User: My target is a bacterial F420-non-reducing hydrogenase iron-sulfur subunit D domain-containing protein, and my design is a 72-residue minibinder.

Target sequence: MAEDEKNKNPEIVGFACSYCTFKASEMAGSLRMKYPEGVKLIQVPCSSRVDPAFVIKAIVEGADGVFVAGCHPGDCHFIKGNYYTRRKIAALKEMFNIFSMKEKLRLFWVSAAEARRFVEKVTDMYNDIKEKKNEG

Starting design: SSREEMKEKLIDFFTELYDLANDAIKKLGDDDDELSDEELPKIIEKFLNEYLDKNKEEFKTLISSLEYLNNR

Co-folded model of the target and the binder:
């Protein structure tokens, strides 16, 4: 029973921008907003600095999902960083899509003040992936 | 050991595919910011499928390894 539940609980790796989404996650913690324990955050200077190899390695090592999260378009600390991120994630998603793994990778735009949006996005992803694991 | 070797080969395989997809996007134009969320995936999928069709014997073992990992 407990082992079956463990196998059904997703493990998600999230790469979160220091200036935006990681701060939103800290605010969520301060406001005692809960999100699933299976979500592991990794702080990055900008979403555009997330090497595709980081995403690929996480998936191959067994992560059930990966998200990359950064500033809203136009709000990026590095001006065009989120446009580079959009293209990079699109390429990764379509690569994964050929192997029916498109759902494992998501891109979120979450500013530092949007703690509730952060919690909603990661919880929705977690629940979607958990539902898919239960179908298998 | 052989599981870790399989993972390393899969990482290399995915990285090569990603590089091809990224190169395909760059060849479509200088201002790909204007490509819609609908158009971009179709273009990438087309290039990746063409590459895999031309090279499928070379990657057959790695694709089987991915199916094993994905289904377990």
């Amino acid at each position: 029973m407990a082992e079956d539940e463990k196998n059904k609980n997703p493990e998600i790796v999230g790469f979160a921008c220091s200036y935006c989404t990681f701060k939103a996650s800290e605010m969520a913690g301060s406001l005692r907003m809960k999100y699933p324990e299976g979500v592991k955050l990794i702080q990055v200077p900008c979403s555009s600095r997330v090497d595709p190899a980081f995403v690929i390695k996480a998936i191959v090592e067994g992560a059930d999902g990966v998200f990359v999260a950064g500033c809203h378009p136009g709000d990026c600390h590095f001006i065009k960083g989120n446009y580079y991120t959009r293209r990079k994630i699109a390429a990764l998603k379509e690569m994964f899509n050929i192997f029916s793994m498109k759902e494992k990778l998501r891109l979120f735009w979450v500013s530092a003040a949007e703690a509730r949006r952060f919690v909603e996005k990661v919880t929705d992803m977690y629940n979607d992936i958990k539902e898919k694991k239960n179908e298998g | 050991s052989s599981r870790e070797e399989m993972k390393e080969k899969l990482i290399d395989f995915f990285t090569e595919l990603y590089d091809l997809a990224n190169d395909a996007i760059k060849k479509l134009g200088d201002d790909d910011d204007e490509l819609s969320d609908e158009e971009l995936p179709k273009i990438i999928e087309k290039f990746l499928n063409e590459y895999l069709d031309k090279n499928k014997e070379e990657f057959k073992t790695l694709i089987s390894s991915l199916e094993y990992l994905n289904n377990r």

How does the design sit on the target?

Advisor: It lays two helices against a mostly helical surface. On the binder's first helix, Leu10, Ile11, Phe13, Phe14 and Leu17 cover a hydrophobic patch that includes target Ile56, Val60, Met95 and Phe99. Further along, binder Tyr18, Ala21 and Ile25 gather around target Ala91. The connecting loop offers aspartates to target Arg86 and Arg87, and the second helix runs past target Glu94, Ile98 and Phe99.

These structures, and every effect on binding, are computed from a model's assessment of the interface rather than measured.

User: Does N70Q make this design a weaker binder?

Advisor: No, predicted binding is about the same. Binder Asn70, near the end of the second helix, only grazes target Phe99, Met101 and Lys104. The longer glutamine finds no lasting contact in this model, so the starting design remains the current lead.

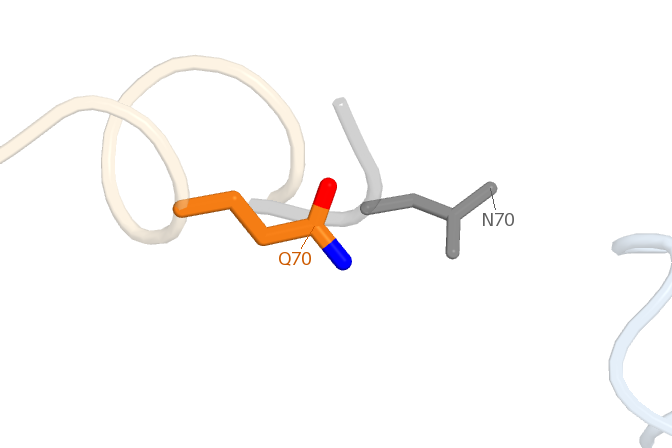
N70Q is shown with the old binder laid onto the new pose, the old side chain gray and the new one orange; target residues, blue in close-ups, are too distant to appear. Here and below, any dashes link polar atoms that lie close in one sampled model; the description keeps to bonds found in a majority of the models.

User: Would swapping the current lead for the L35I candidate improve our hit?

Advisor: No, it is predicted to be a lateral change. Leu35, in the binder's loop, hydrogen-bonds through its backbone to target Arg86. Isoleucine loses that bond, which suggests it contributes little.

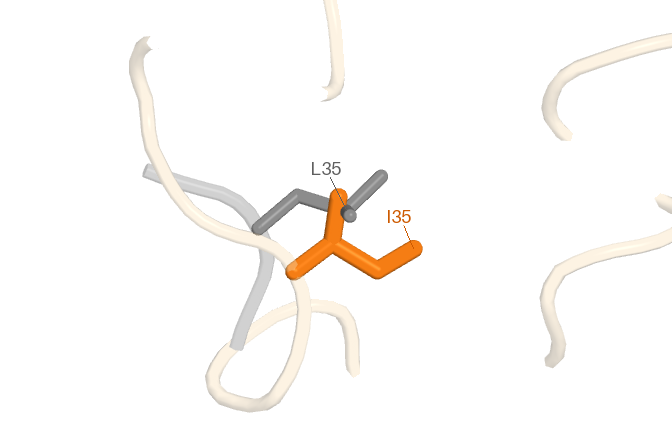
L35I is shown with no target residue near enough to draw.

User: Is K7T an improvement over the current lead?

Advisor: No, it is modelled as on par. Lys7, on the binder's first helix, rests against target Val60 and forms a salt bridge with target Glu61. Threonine keeps only the Val60 contact. Binder Glu4 also no longer sits near the like-charged Glu61, so reduced repulsion may offset the lost attraction.

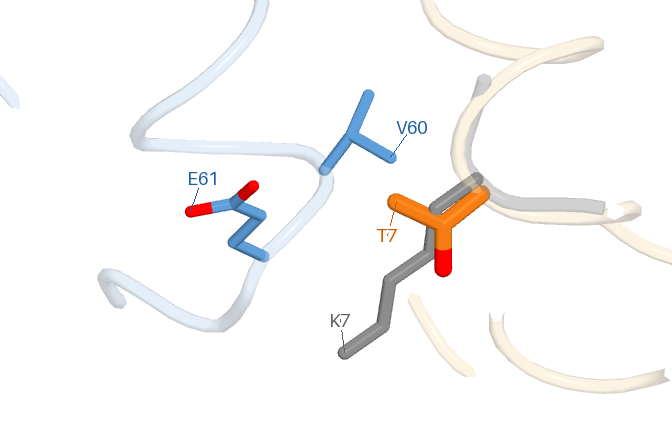
K7T is shown with target Val60 and Glu61.

User: Tell me whether I25Y raises, lowers or preserves binding.

Advisor: It raises predicted binding. Ile25, late in the binder's first helix, touches only target Ala91, whereas tyrosine spans target Arg87, Ala90 and Ala91. Small alanines leave room for a ring, and arginine offers a long side chain to lie against, so broader packing probably explains the gain. This candidate becomes the current lead.

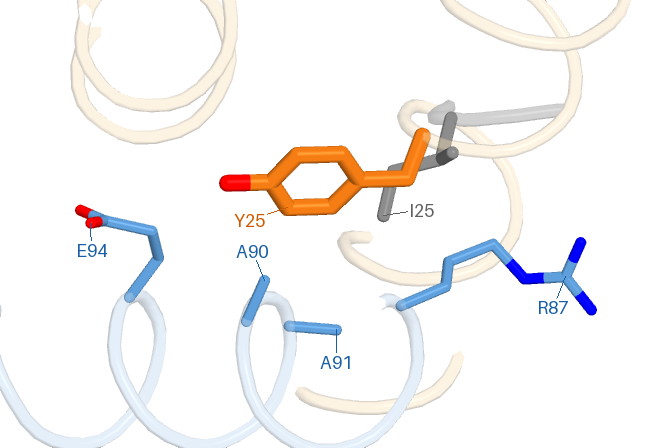
I25Y is shown with target Arg87, Ala90, Ala91 and Glu94.

User: Is it true that N22E would leave binding unaffected?

Advisor: No, binding is expected to drop. Asn22, on the binder's first helix, hydrogen-bonds to target Arg87. Glutamate could in principle pair with that arginine, but here it finds no stable partner, and binder Tyr25 loses target Ala90. Either loss may contribute.

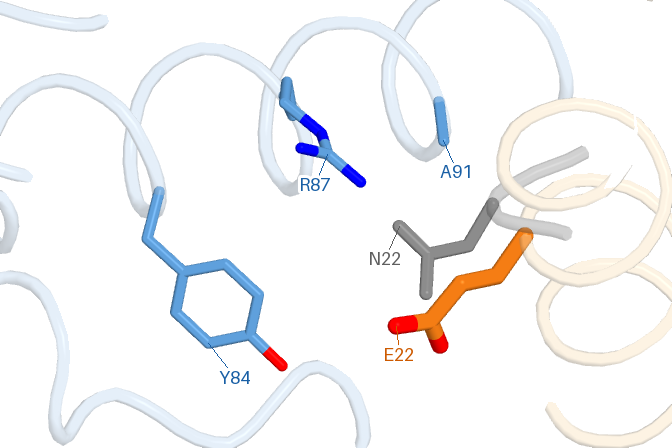
N22E is shown with target Tyr84, Arg87 and Ala91.

User: Does E45L make the binder weaker?

Advisor: Yes, it is predicted to be weaker. Glu45, on the binder's second helix, lies near the like-charged target Glu94. Leucine removes that repulsion and meets target Ile98, while binder Asp33 gains a backbone hydrogen bond to target Arg86. Against those apparent gains, binder Tyr25 loses target Ala90, so the contacts do not clearly explain the decline.

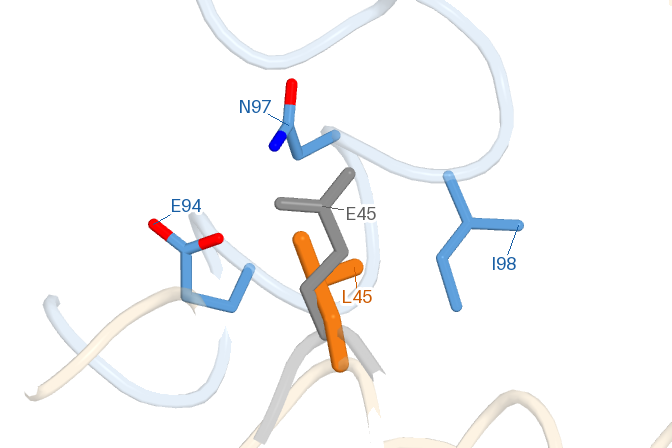
E45L is shown with target Glu94, Asn97 and Ile98.

User: Would moving to L52Y+F59M improve our hit?

Advisor: No, the prediction is a large setback. Both positions lie on the binder's second helix. Leu52 rests on target Ile98, which tyrosine only brushes, while Met59 reaches target Phe99 where Phe59 has no regular contact. Binder Asp37, Leu40 and Ile44 gain contacts, but binder Leu17 leaves target Phe99 and binder Tyr25 leaves target Ala90 and Ala91. The pair may unsettle the first helix, though neither replacement can be blamed alone.

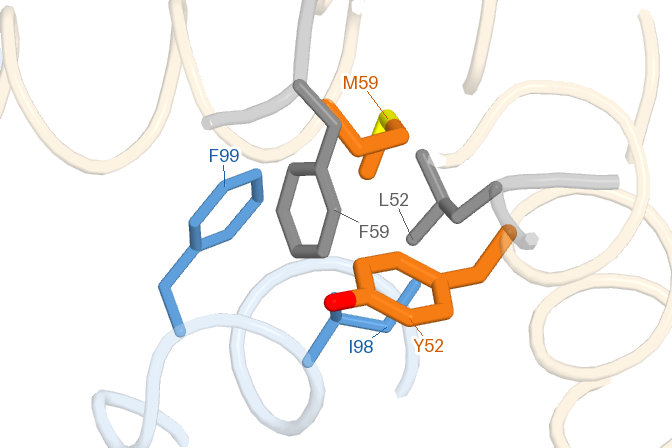
L52Y+F59M is shown with target Ile98 and Phe99.

User: Is L69A an improvement over the current lead?

Advisor: No, it is a large step backward in predicted binding. Leu69, near the binder's C-terminus, only skims target Val60. Alanine loses that touch, and binder Tyr25 loses target Ala90. These small changes hardly account for such a drop; the leucine may also support the binder's own packing.

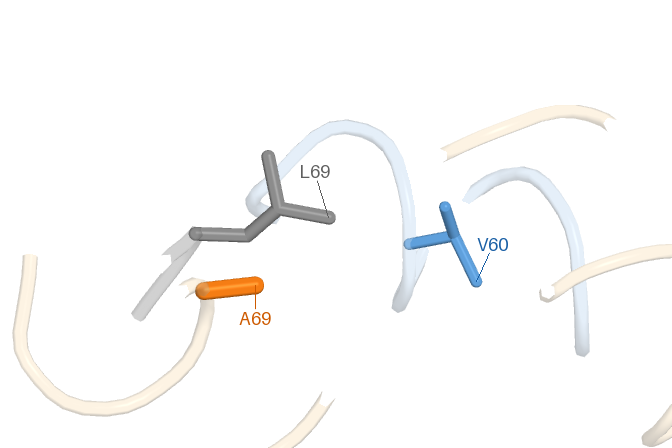
L69A is shown with target Val60.

User: Does E38K raise, lower or preserve binding?

Advisor: It lowers computed binding. The replacement reverses a charge in the binder's loop, where neither side chain holds on to the target. Binder Tyr25 loses target Ala91, hinting at an indirect effect, but the contacts leave the cause open.

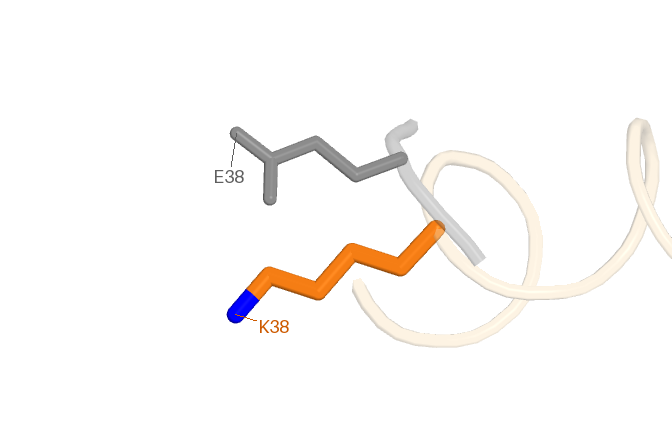
E38K is shown with no target residue near enough to draw.

User: Would Y25V leave binding unaffected?

Advisor: No, predicted binding drops. Valine keeps target Arg87 but gives up target Ala90 and Ala91. Binder Leu40 and Ile44 take up those alanines, and binder Leu35 regains its backbone bond to target Arg86, apparently without compensating. Both isoleucine and valine trail tyrosine, suggesting that this spot suits a broad ring better than a small branched side chain.

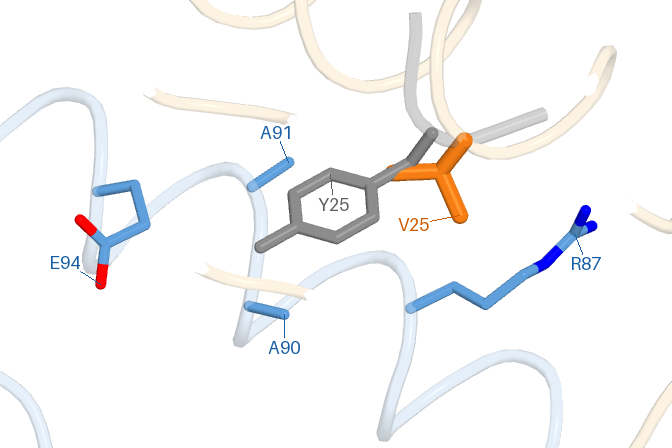
Y25V is shown with target Arg87, Ala90, Ala91 and Glu94.

User: Does T15M+F59Y make the binder weaker?

Advisor: No, it is modelled as stronger. On the binder's first helix, Thr15 scarcely reaches target Ile56, whereas the longer, nonpolar methionine settles against target Pro52, Ala53 and Ile56. At binder position 59, neither ring engages the target steadily. The added hydrophobic packing is a plausible cause, but no candidate separates the two replacements. Both join I25Y in the current lead.

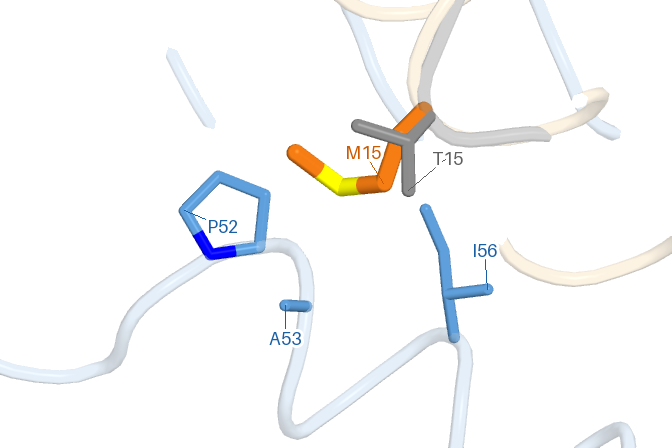
T15M is shown with target Pro52, Ala53 and Ile56.

User: Would swapping the current lead for F14Q+A21I improve our hit?

Advisor: No, it is a severe predicted setback. Binder Phe14 nestles among target Ile56, Val60, Met95, Phe96 and Phe99, and binder Ala21 sits against target Ala91. The candidate cannot be placed reliably, so its contacts are unknown. Glutamine may be too polar for that patch, isoleucine may crowd a tight fit, or both.

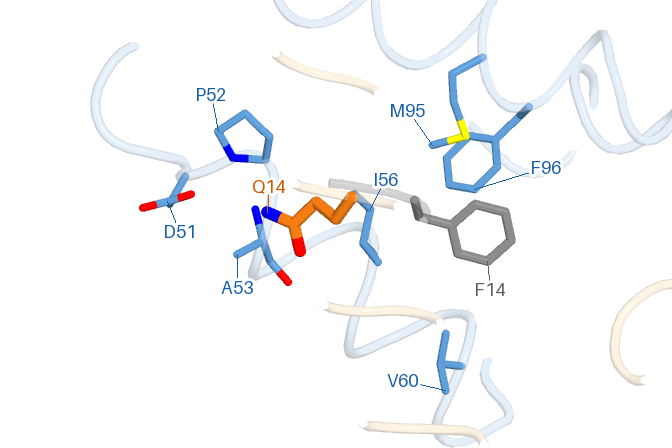
F14Q is shown laid onto the earlier design's pose, with target Asp51, Pro52, Ala53, Ile56, Val60, Met95 and Phe96.

User: Is I11T+F14R an improvement over the current lead?

Advisor: No, it is computed to be far worse. Besides removing the ring of binder Phe14, it shortens binder Ile11, which lies against target Ile56, Lys57 and Val60. Again no trustworthy arrangement emerges. Burying a charge and losing nonpolar surface are both likely to be costly, but their shares cannot be separated.

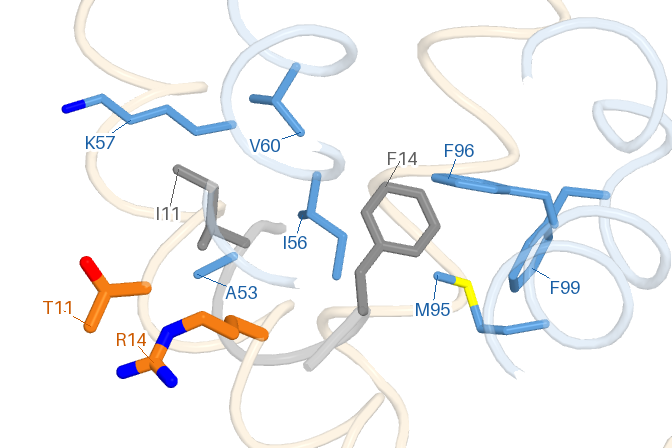
I11T+F14R is shown laid onto the earlier design's pose, with target Ala53, Ile56, Lys57, Val60, Met95, Phe96 and Phe99.

User: Tell me whether L48K raises, lowers or preserves binding.

Advisor: It sharply lowers predicted binding. Leu48, on the binder's second helix, covers target Met95 and Ile98, while lysine merely brushes target Asn97. The binder shifts: its Ile44 and Ile63 gain contacts, but its Ala21 and Tyr25 leave target Ala91 and its Pro41 leaves target Glu94. A charged side chain probably fits poorly on this nonpolar surface.

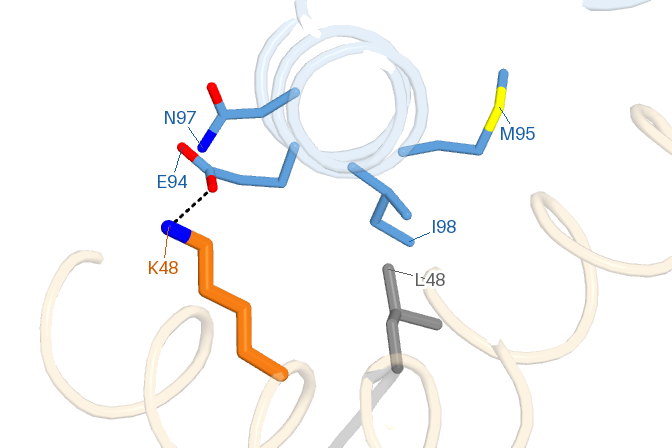
L48K is shown with target Glu94, Met95, Asn97 and Ile98.

User: Is it true that N22E, made on the current lead, would leave binding unaffected?

Advisor: Yes, predicted binding is essentially unaffected. In this background binder Asn22 only grazes target Arg87 and Ala91, and glutamate forms a salt bridge with the first and leans on the second. That may be why it avoids its earlier penalty, but exposed salt bridges often add little, and Asn22 stays.

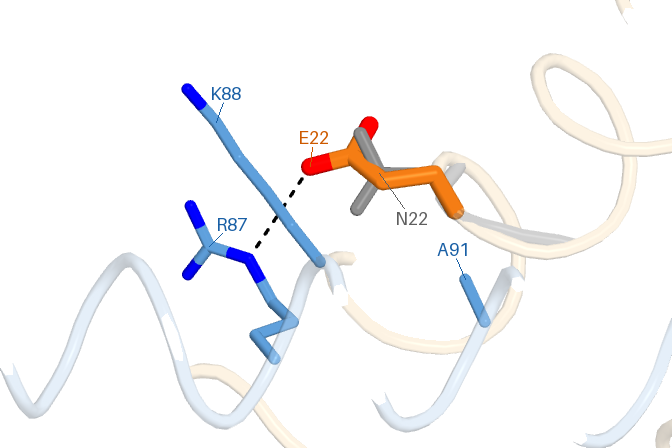
N22E is shown with target Arg87, Lys88 and Ala91.

User: Does P41I make the binder weaker?

Advisor: Yes, it is expected to be weaker. Binder Pro41 and its replacement both touch target Glu94, so the contacts offer no explanation. Proline sits near the start of the second helix, where its rigidity may help set the backbone.

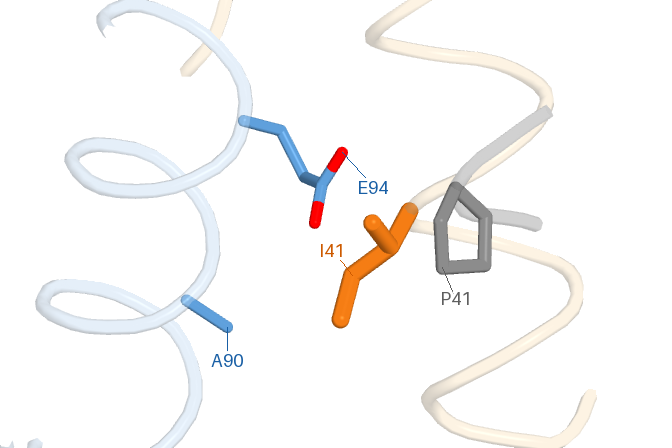
P41I is shown with target Ala90 and Glu94.

User: Would adding N70Q to the current lead improve our hit?

Advisor: Yes, it is a predicted improvement. Binder Asn70 now rests on target Met101; glutamine keeps that contact and hydrogen-bonds to the backbone of target Phe99. Nearby, binder Tyr68 gains a hydrogen bond to the backbone of target Val60, and binder Leu69 closes onto target Ile59 and Val60. The same replacement is neutral in the starting design, so its extra reach seems to help only when this helix end lies close enough. It is carried forward.

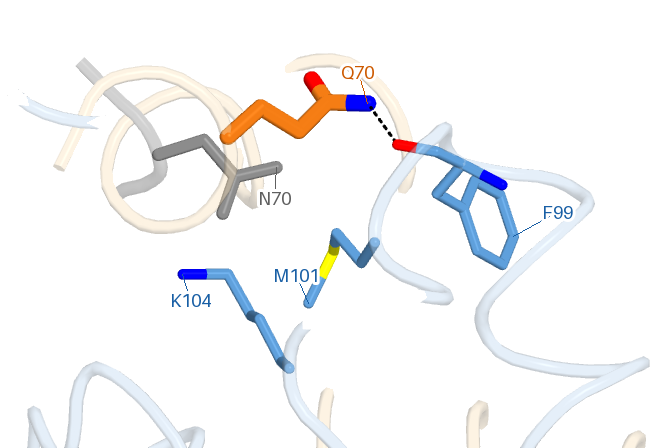
N70Q is shown with target Phe99, Met101 and Lys104.

User: Which design is best overall?

Advisor: The one carrying T15M+I25Y+F59Y+N70Q. Its predicted binding is far better than the starting design's, and its interface is modelled with confidence.

Final design: SSREEMKEKLIDFFMELYDLANDAYKKLGDDDDELSDEELPKIIEKFLNEYLDKNKEEYKTLISSLEYLQNR

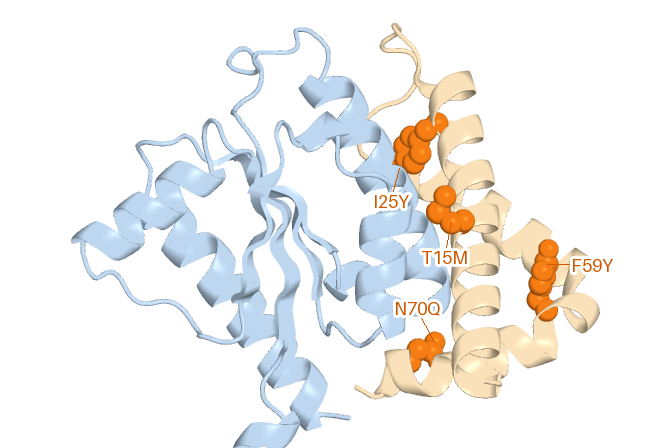
The final complex is shown with the target pale blue, the binder pale orange and the side chains that differ from the start as orange spheres.

User: What does this target want from a binder?

Advisor: The predictions favor a nonpolar face over target Ile56, Val60, Met95, Ile98 and Phe99. Binder Phe14 lies at its center, with Leu10, Ile11, Phe13, Leu17, Leu48 and Leu52 around it and Tyr18 and the small Ala21 extending it toward target Ala91.

At the edges they favor reach: a broad ring at binder position 25 across target Arg87, Ala90 and Ala91, and methionine at binder position 15 against target Pro52, Ala53 and Ile56, though that is seen only together with F59Y. With those present, glutamine at binder position 70 is favored too, and it bonds to the target's backbone.

They argue against lysine at binder position 48, and against the paired replacements that make Phe14 polar or enlarge Leu52. They also favor keeping binder Glu38, Pro41, Glu45 and Leu69, whose value the contacts alone would not reveal. Finally, they give little reason to chase charge complementarity here, since neither a new salt bridge nor a removed repulsion improves predicted binding.